User: What is the target, and where on it is the site?

Expert: It is small archaeal modifier protein 2 from an unclassified Methanothrix, possibly just one domain of it. The site spans the start of the chain, a strand and its following loop, and a neighbouring helix. All structures and outcomes here are computed predictions, with no assay behind them.

User: Here is the target sequence: MAVVEATLVKGKEETRKSVCLPDGATYYDLLDALQVNSETVMVLRDGQPVPEDDRIGPGSIRILQVVSSG

The starting binder is this nanobody, numbered sequentially rather than by an antibody scheme: QVQLQESGGGLVQAGSSLRLACAATGSLSSFYAVGWYRQAPGKQRGMVAIIDKGGSTVYADSVKGRFTISRDNAKNTVYLQMNSLKPEDTATYYCHATDNPYIILNDPGNDYWGQGTQVTVSS

The two are predicted to dock like this:
Amino acid sequence: MAVVEATLVKGKEETRKSVCLPDGATYYDLLDALQVNSETVMVLRDGQPVPEDDRIGPGSIRILQVVSSG
Amino acid sequence: QVQLQESGGGLVQAGSSLRLACAATGSLSSFYAVGWYRQAPGKQRGMVAIIDKGGSTVYADSVKGRFTISRDNAKNTVYLQMNSLKPEDTATYYCHATDNPYIILNDPGNDYWGQGTQVTVSS
């Protein structure tokens, strides 16, 4: 069990969240815990996009809302 | 139908110790995690310590090294040993239990909550 800190970014607004997750959790698990639709966001680790099925690694996490044409 | 009951609060001088207990009417061992949260007047409720089914623990930075969470499944009780108490530890302390493996620390959800026990630390 570990605490993961992530920043949700919606336009100019940033919200920090601290989430306690089981060991081995993925970025999908983090998005699920935050009730964020994975299809509407991009997850960055230290500014670089990561696959959401990757296990959470060290570094700062930002979750950016992505507007899709649709 | 699980009910949580906190006990062990009180008024103490700074530097003192207290031990809080959270007893349950149902099985605490069935929950994914059990924890302690606290709320001072005019502040948001914040996490103090969490212990999961496997015995893994997490603490708020402000209490690390001073507070210890533990679980006694035979007594169906979770404890918070609070040493070296400071006036800033003054708050109502709440027990929380959840079946959810994911816990948002500043909004832990509407799972099971106790009624709270007051801890007041005078200087």

What does the binder mutation N106D, in CDR3, do?

Expert: It ranks better than the start and becomes the current lead. The starting nanobody has no reliably predicted placement, so N106 has no contacts to compare. D106 forms a salt bridge with the target's K17, and this pairing of opposite charges probably helps settle the loop.

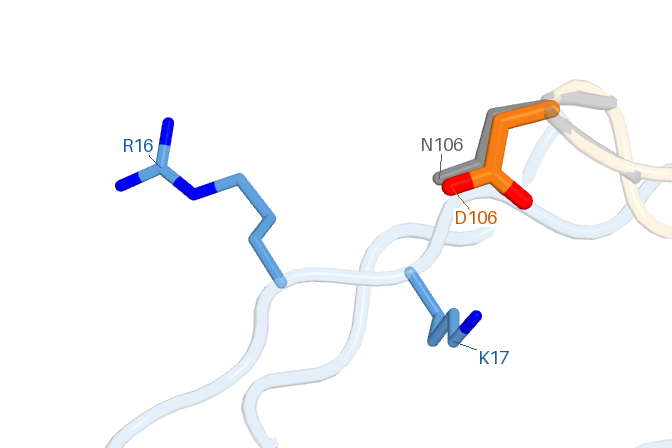
N106D near target R16 and K17, with the old side chain gray, the new one orange and target residues blue, as in all close-ups. Each close-up shows one of several predicted models, with close polar atoms joined by dashes; the discussion ignores those that don't recur across predictions.

User: What about P101K and I104V together, both in CDR3?

Expert: The pair outperforms the current lead in silico, and both mutations carry forward. Lysine rests against target P22 as proline did, and valine keeps isoleucine's contact with target L34. The binder's Y102 also gains a contact with target D32. Replacing proline may let the loop adjust, but neither mutation can be credited alone.

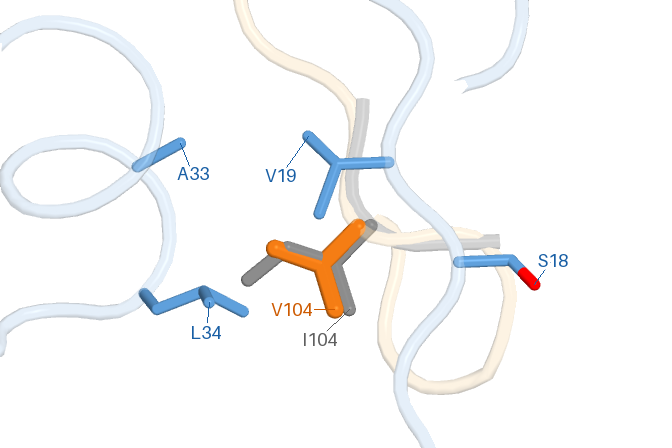
I104V beside target S18, V19, A33 and L34.

User: And I103V, in the same loop?

Expert: That candidate ranks far worse. Either residue makes a backbone-to-backbone hydrogen bond with target C20. The binder's V104 gains a contact with target V19, while its K101 loses target P22. Removing one carbon may shift the loop, though these contacts hardly explain so large a drop.

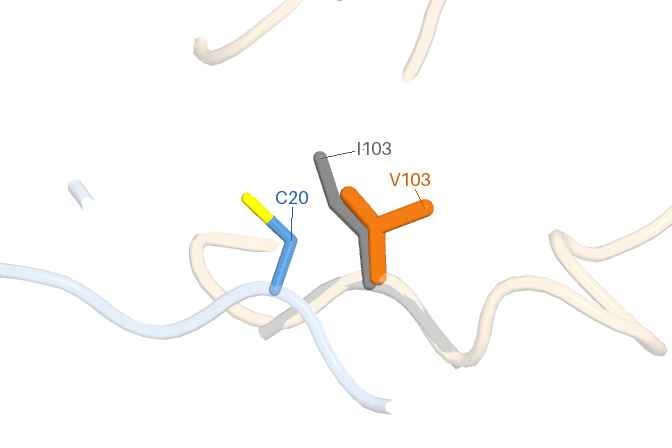
I103V beside target C20.

User: How does V104L fare?

Expert: It ranks about level with the current lead, so valine stays. Valine sits against target L34, whereas leucine only brushes S18, V19, A33 and L34. The position seems to tolerate some variation among aliphatic side chains.

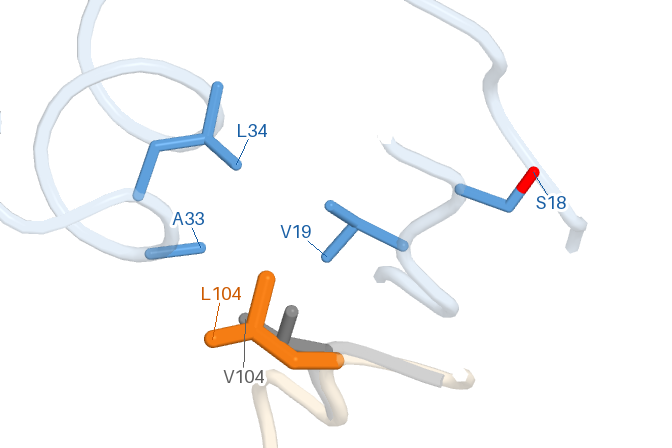
V104L among target S18, V19, A33 and L34.

User: What happens with T57V in CDR2 plus L105Y in CDR3?

Expert: The candidate underperforms by a wide margin in silico and can no longer be placed reliably. In the current lead, T57 only grazes target M1, while L105 lies against target V3 and S18 and forms a backbone hydrogen bond with S18. A tyrosine ring might crowd that spot, but T57V could also contribute.

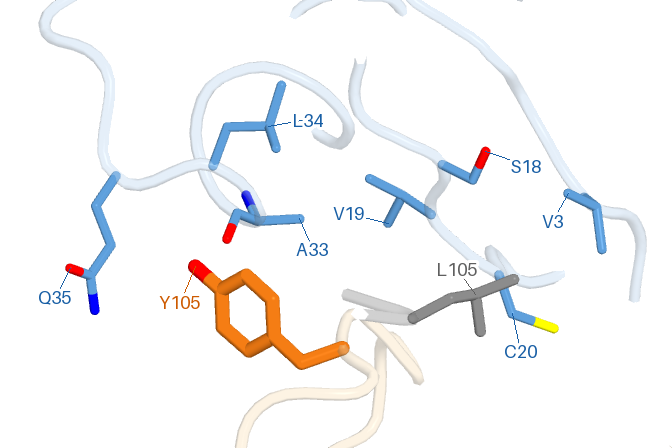
L105Y, with the variant laid onto the earlier design's pose, near target V3, S18, V19, C20, A33, L34 and Q35.

User: What does S56K do in CDR2?

Expert: Its rank is essentially unchanged, and serine is kept. Serine hydrogen-bonds to the backbone of target M1, while lysine forms a salt bridge with target D23 instead. One polar contact apparently substitutes for the other with no net gain.

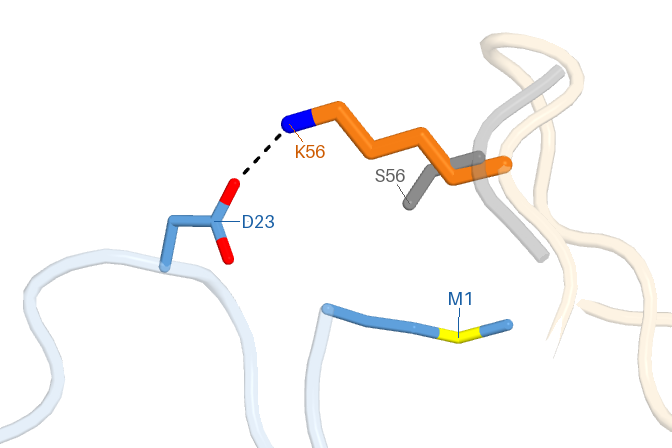
S56K with target M1 and D23.

User: And V58F, also in CDR2?

Expert: It ranks far worse, and the prediction finds no dependable binding arrangement. Valine nestles among target M1, A2, V3 and C20. That largely nonpolar patch suits a compact hydrophobic side chain and probably lacks room for a phenyl ring.

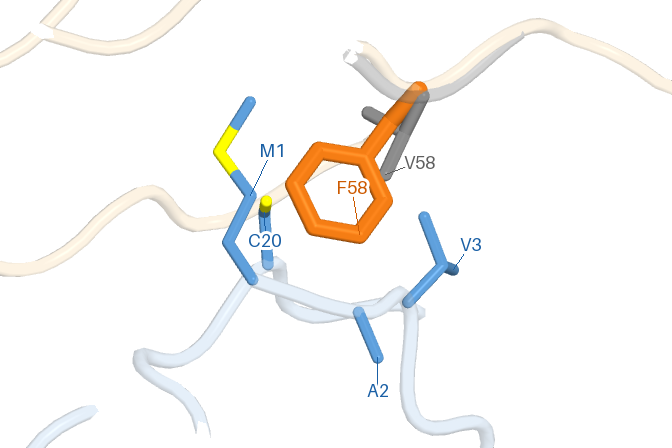
V58F, with the variant laid onto the earlier design's pose, near target M1, A2, V3 and C20.

User: How about L105V?

Expert: This one falls far below the current lead in rank. Valine keeps the backbone hydrogen bond and side contact with target S18, but touches V19 in place of V3. The salt bridge between binder D106 and target K17 also disappears. Leucine's reach toward V3 may hold this stretch where the neighbouring charges can pair.

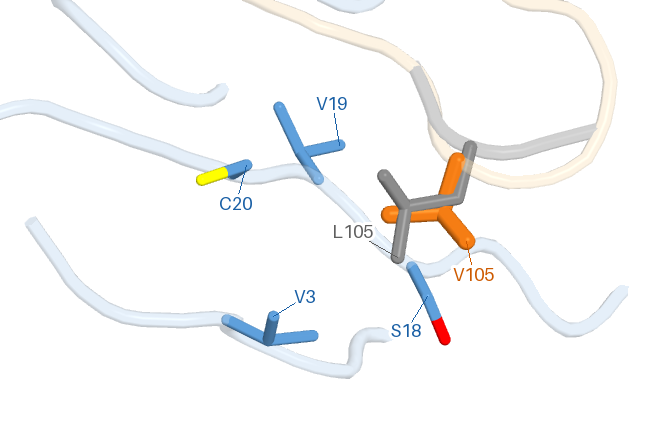
L105V near target V3, S18, V19 and C20.

User: What does Y32V do in CDR1?

Expert: The candidate ranks worse. The binder's tyrosine makes only glancing contact with target P22, and valine makes no consistent contact with the target. So light a touch explains little, although the ring might also support the binder's own loops.

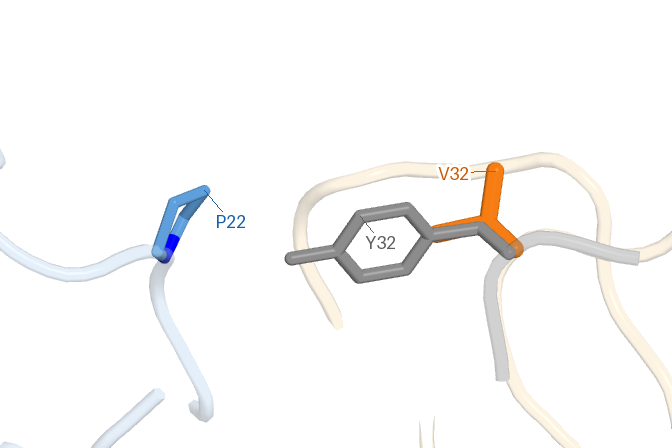
Y32V near target P22.

User: What about I50L in CDR2 with K101D in CDR3?

Expert: Together they underperform heavily in silico. Leucine touches target M1 as isoleucine did, but where lysine rested on target P22, aspartate only skims C20, L21 and P22. Binder V104 and L105 gain contacts with target V19 and C20 respectively, while binder Y102 loses target L21, P22 and its hydrogen bond to D29. A negative charge near the acidic helix could be displacing the loop, though the two mutations are not separated.

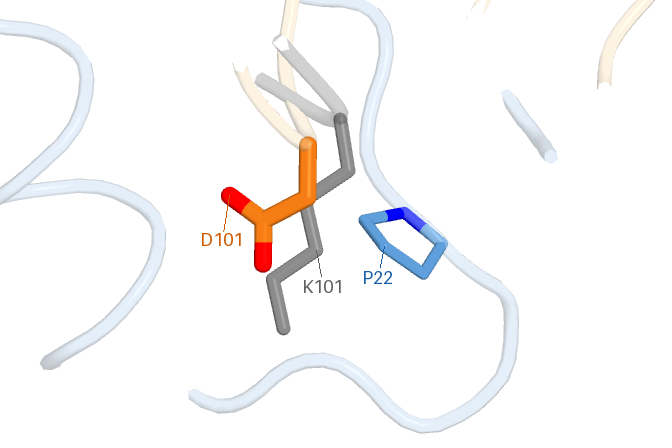
K101D beside target P22.

User: And S56I combined with Y102E, in CDR3?

Expert: That combination ranks worse. Isoleucine gives up serine's hydrogen bond and scarcely reaches target M1. Tyrosine had covered target L21, P22, D29, D32 and A33 and hydrogen-bonded to D29. Glutamate retains only L21 and A33 and brings its negative charge close to both aspartates, while binder V104 picks up target V19. Charge repulsion and the loss of either hydrogen bond are all plausible costs.

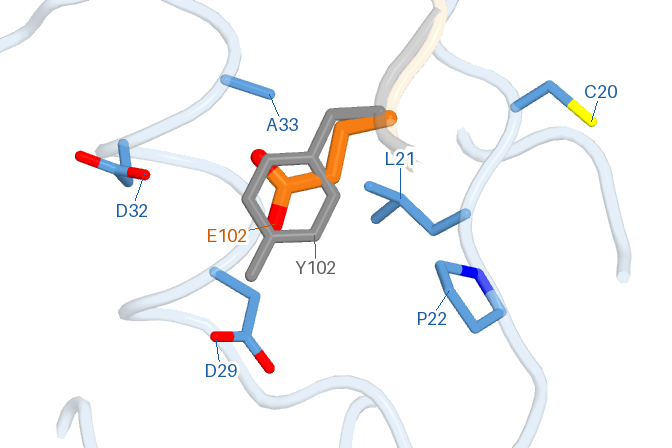
Y102E among target C20, L21, P22, D29, D32 and A33.

User: How do I103F and V104W do together?

Expert: They rank far worse, leaving the nanobody without a trustworthy position on the target. In the current lead, I103 bonds to the backbone of target C20 and V104 touches target L34. Two adjacent aromatic rings may be too bulky for this stretch, but either could be responsible.

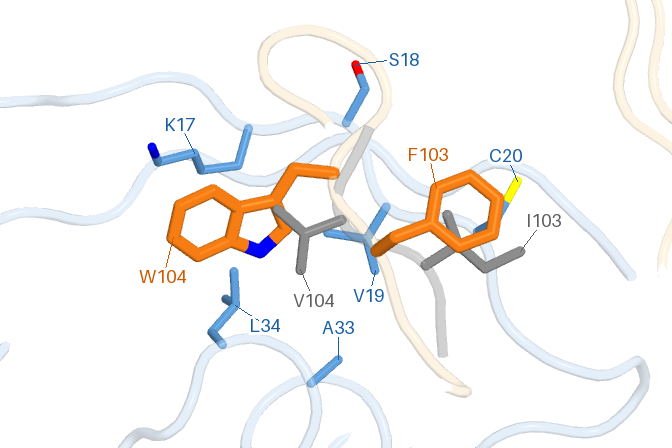
V104W and I103F near target K17, S18, V19, C20, A33 and L34.

User: What is the effect of D52Y in CDR2?

Expert: It underperforms severely in silico, and its placement becomes uncertain. Aspartate lies against target M1. The much larger tyrosine may not fit there, or the lost charge may matter to the shape of CDR2.

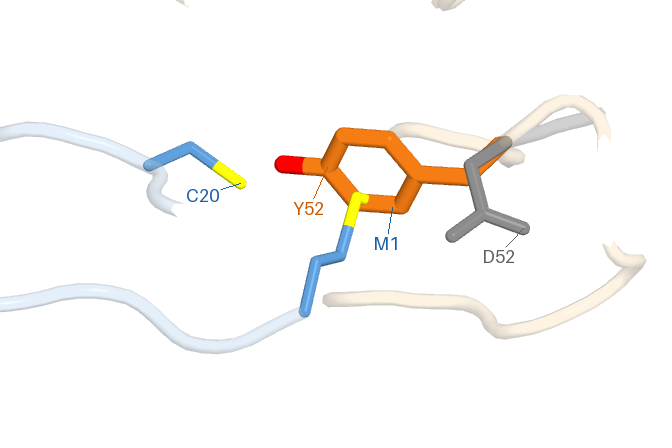
D52Y, with the variant laid onto the earlier design's pose, near target M1 and C20.

User: And Y102W?

Expert: Tryptophan ranks worse than tyrosine. It keeps target D32 and A33 but loses L21, P22 and D29, including the hydrogen bond, and binder K101 comes away from target P22. Being aromatic is apparently not enough here, as tyrosine's shape and hydroxyl seem to suit this partly nonpolar, partly acidic surface.

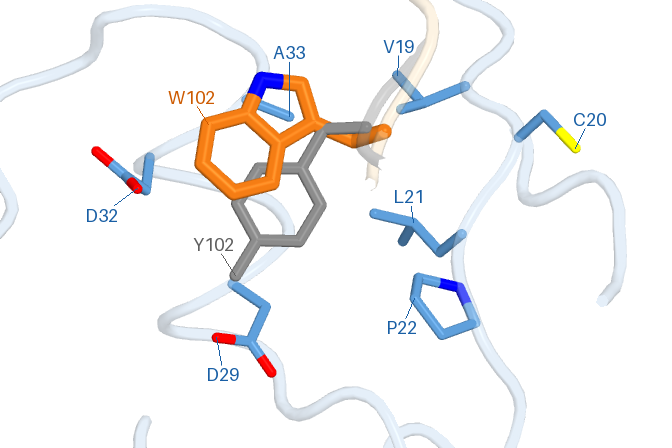
Y102W among target V19, C20, L21, P22, D29, D32 and A33.

User: What does N110P do in CDR3?

Expert: It outperforms the current lead in silico and takes its place. Neither asparagine nor proline makes a lasting contact with the target, so the contacts do not explain the gain. Proline restricts the backbone and might steady the loop in a useful shape.

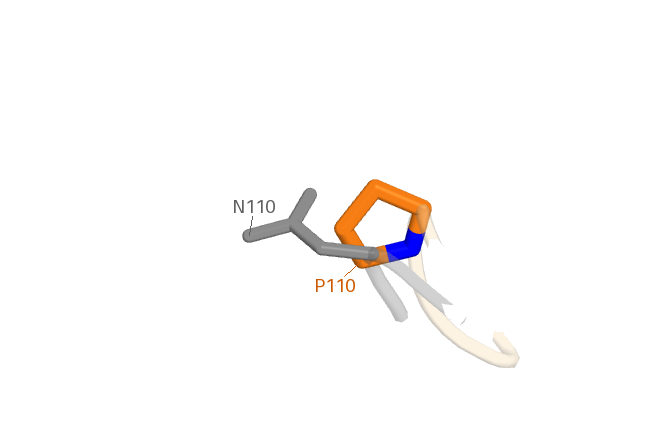
N110P, with no target residue close enough to be drawn.

User: What about S56R with V58T?

Expert: The pair ranks worse than the current lead. Arginine swaps serine's hydrogen bond to target M1 for a salt bridge with target D23. Threonine touches only M1, where valine also reached target A2 and V3. Since the similar swap in S56K made little difference, a polar threonine on this nonpolar patch is the likelier cause, though it is not isolated.

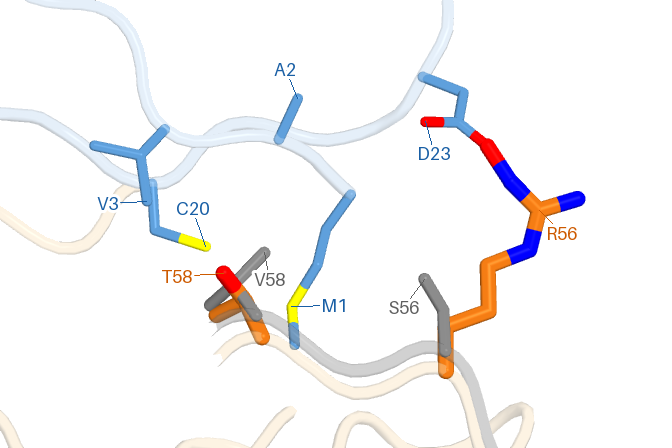
V58T and S56R near target M1, A2, V3, C20 and D23.

User: And I103R?

Expert: It ranks far worse. Arginine keeps the backbone hydrogen bond to target C20 and even adds packing against that residue, so the contacts do not account for the drop. Together with I103V, this suggests that isoleucine's particular shape matters, perhaps in supporting the loop.

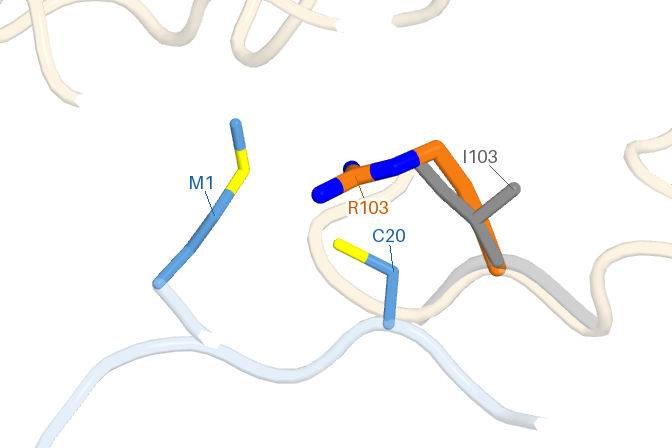
I103R near target M1 and C20.

User: Which design comes out best overall?

Expert: The one carrying P101K, I104V, N106D and N110P. It ranks far better than the start and has a confidently predicted interface, although whether it really binds is unknown.

Its sequence is: QVQLQESGGGLVQAGSSLRLACAATGSLSSFYAVGWYRQAPGKQRGMVAIIDKGGSTVYADSVKGRFTISRDNAKNTVYLQMNSLKPEDTATYYCHATDNKYIVLDDPGPDYWGQGTQVTVSS

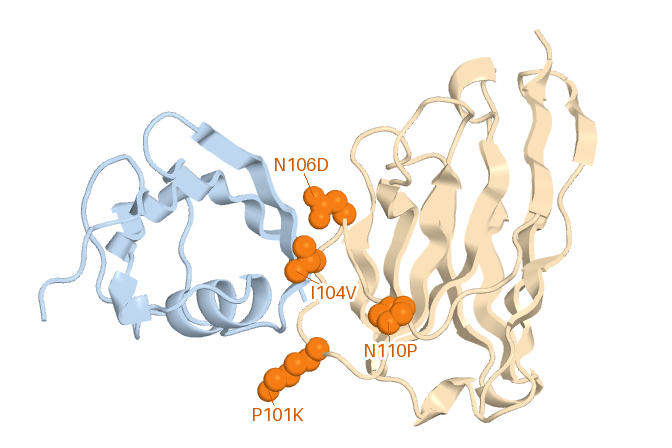
The whole final complex, with the target pale blue, the binder pale orange and the side chains that differ from the start as orange spheres.

User: So what does this target want from a binder?

Expert: The predictions favor a CDR3 that runs along the target's strand, with backbone hydrogen bonds from binder I103 to target C20 and from binder L105 to target S18. Those bonds alone are not enough, since candidates that keep them can still rank far worse. Isoleucine is preferred at 103, and leucine, which reaches target V3, at 105.

Around that core, the predictions favor an aspartate at binder 106 to pair with target K17, and a tyrosine at 102 to cover the target's loop and helix and hydrogen-bond to D29. Binder K101 rests on target P22. Valine and leucine do about equally well at 104, while proline at 110 and tyrosine at 32 are favored despite little or no target contact.

CDR2 covers the start of the target chain. Binder I50 touches target M1 and C20, D52 also meets M1, and a compact hydrophobic V58 spans M1, A2 and V3. Position 56 accepts serine or lysine, each with its own polar partner.

The predictions argue against large aromatic rings at binder 52 and 58, tryptophan at 102, and valine at 103 or 105, as well as arginine at 103. Less certainly, because these mutations come in pairs, they disfavor aromatic rings at 103 to 105, threonine at 58, and acidic side chains at 101 or 102 near the target's D29 and D32.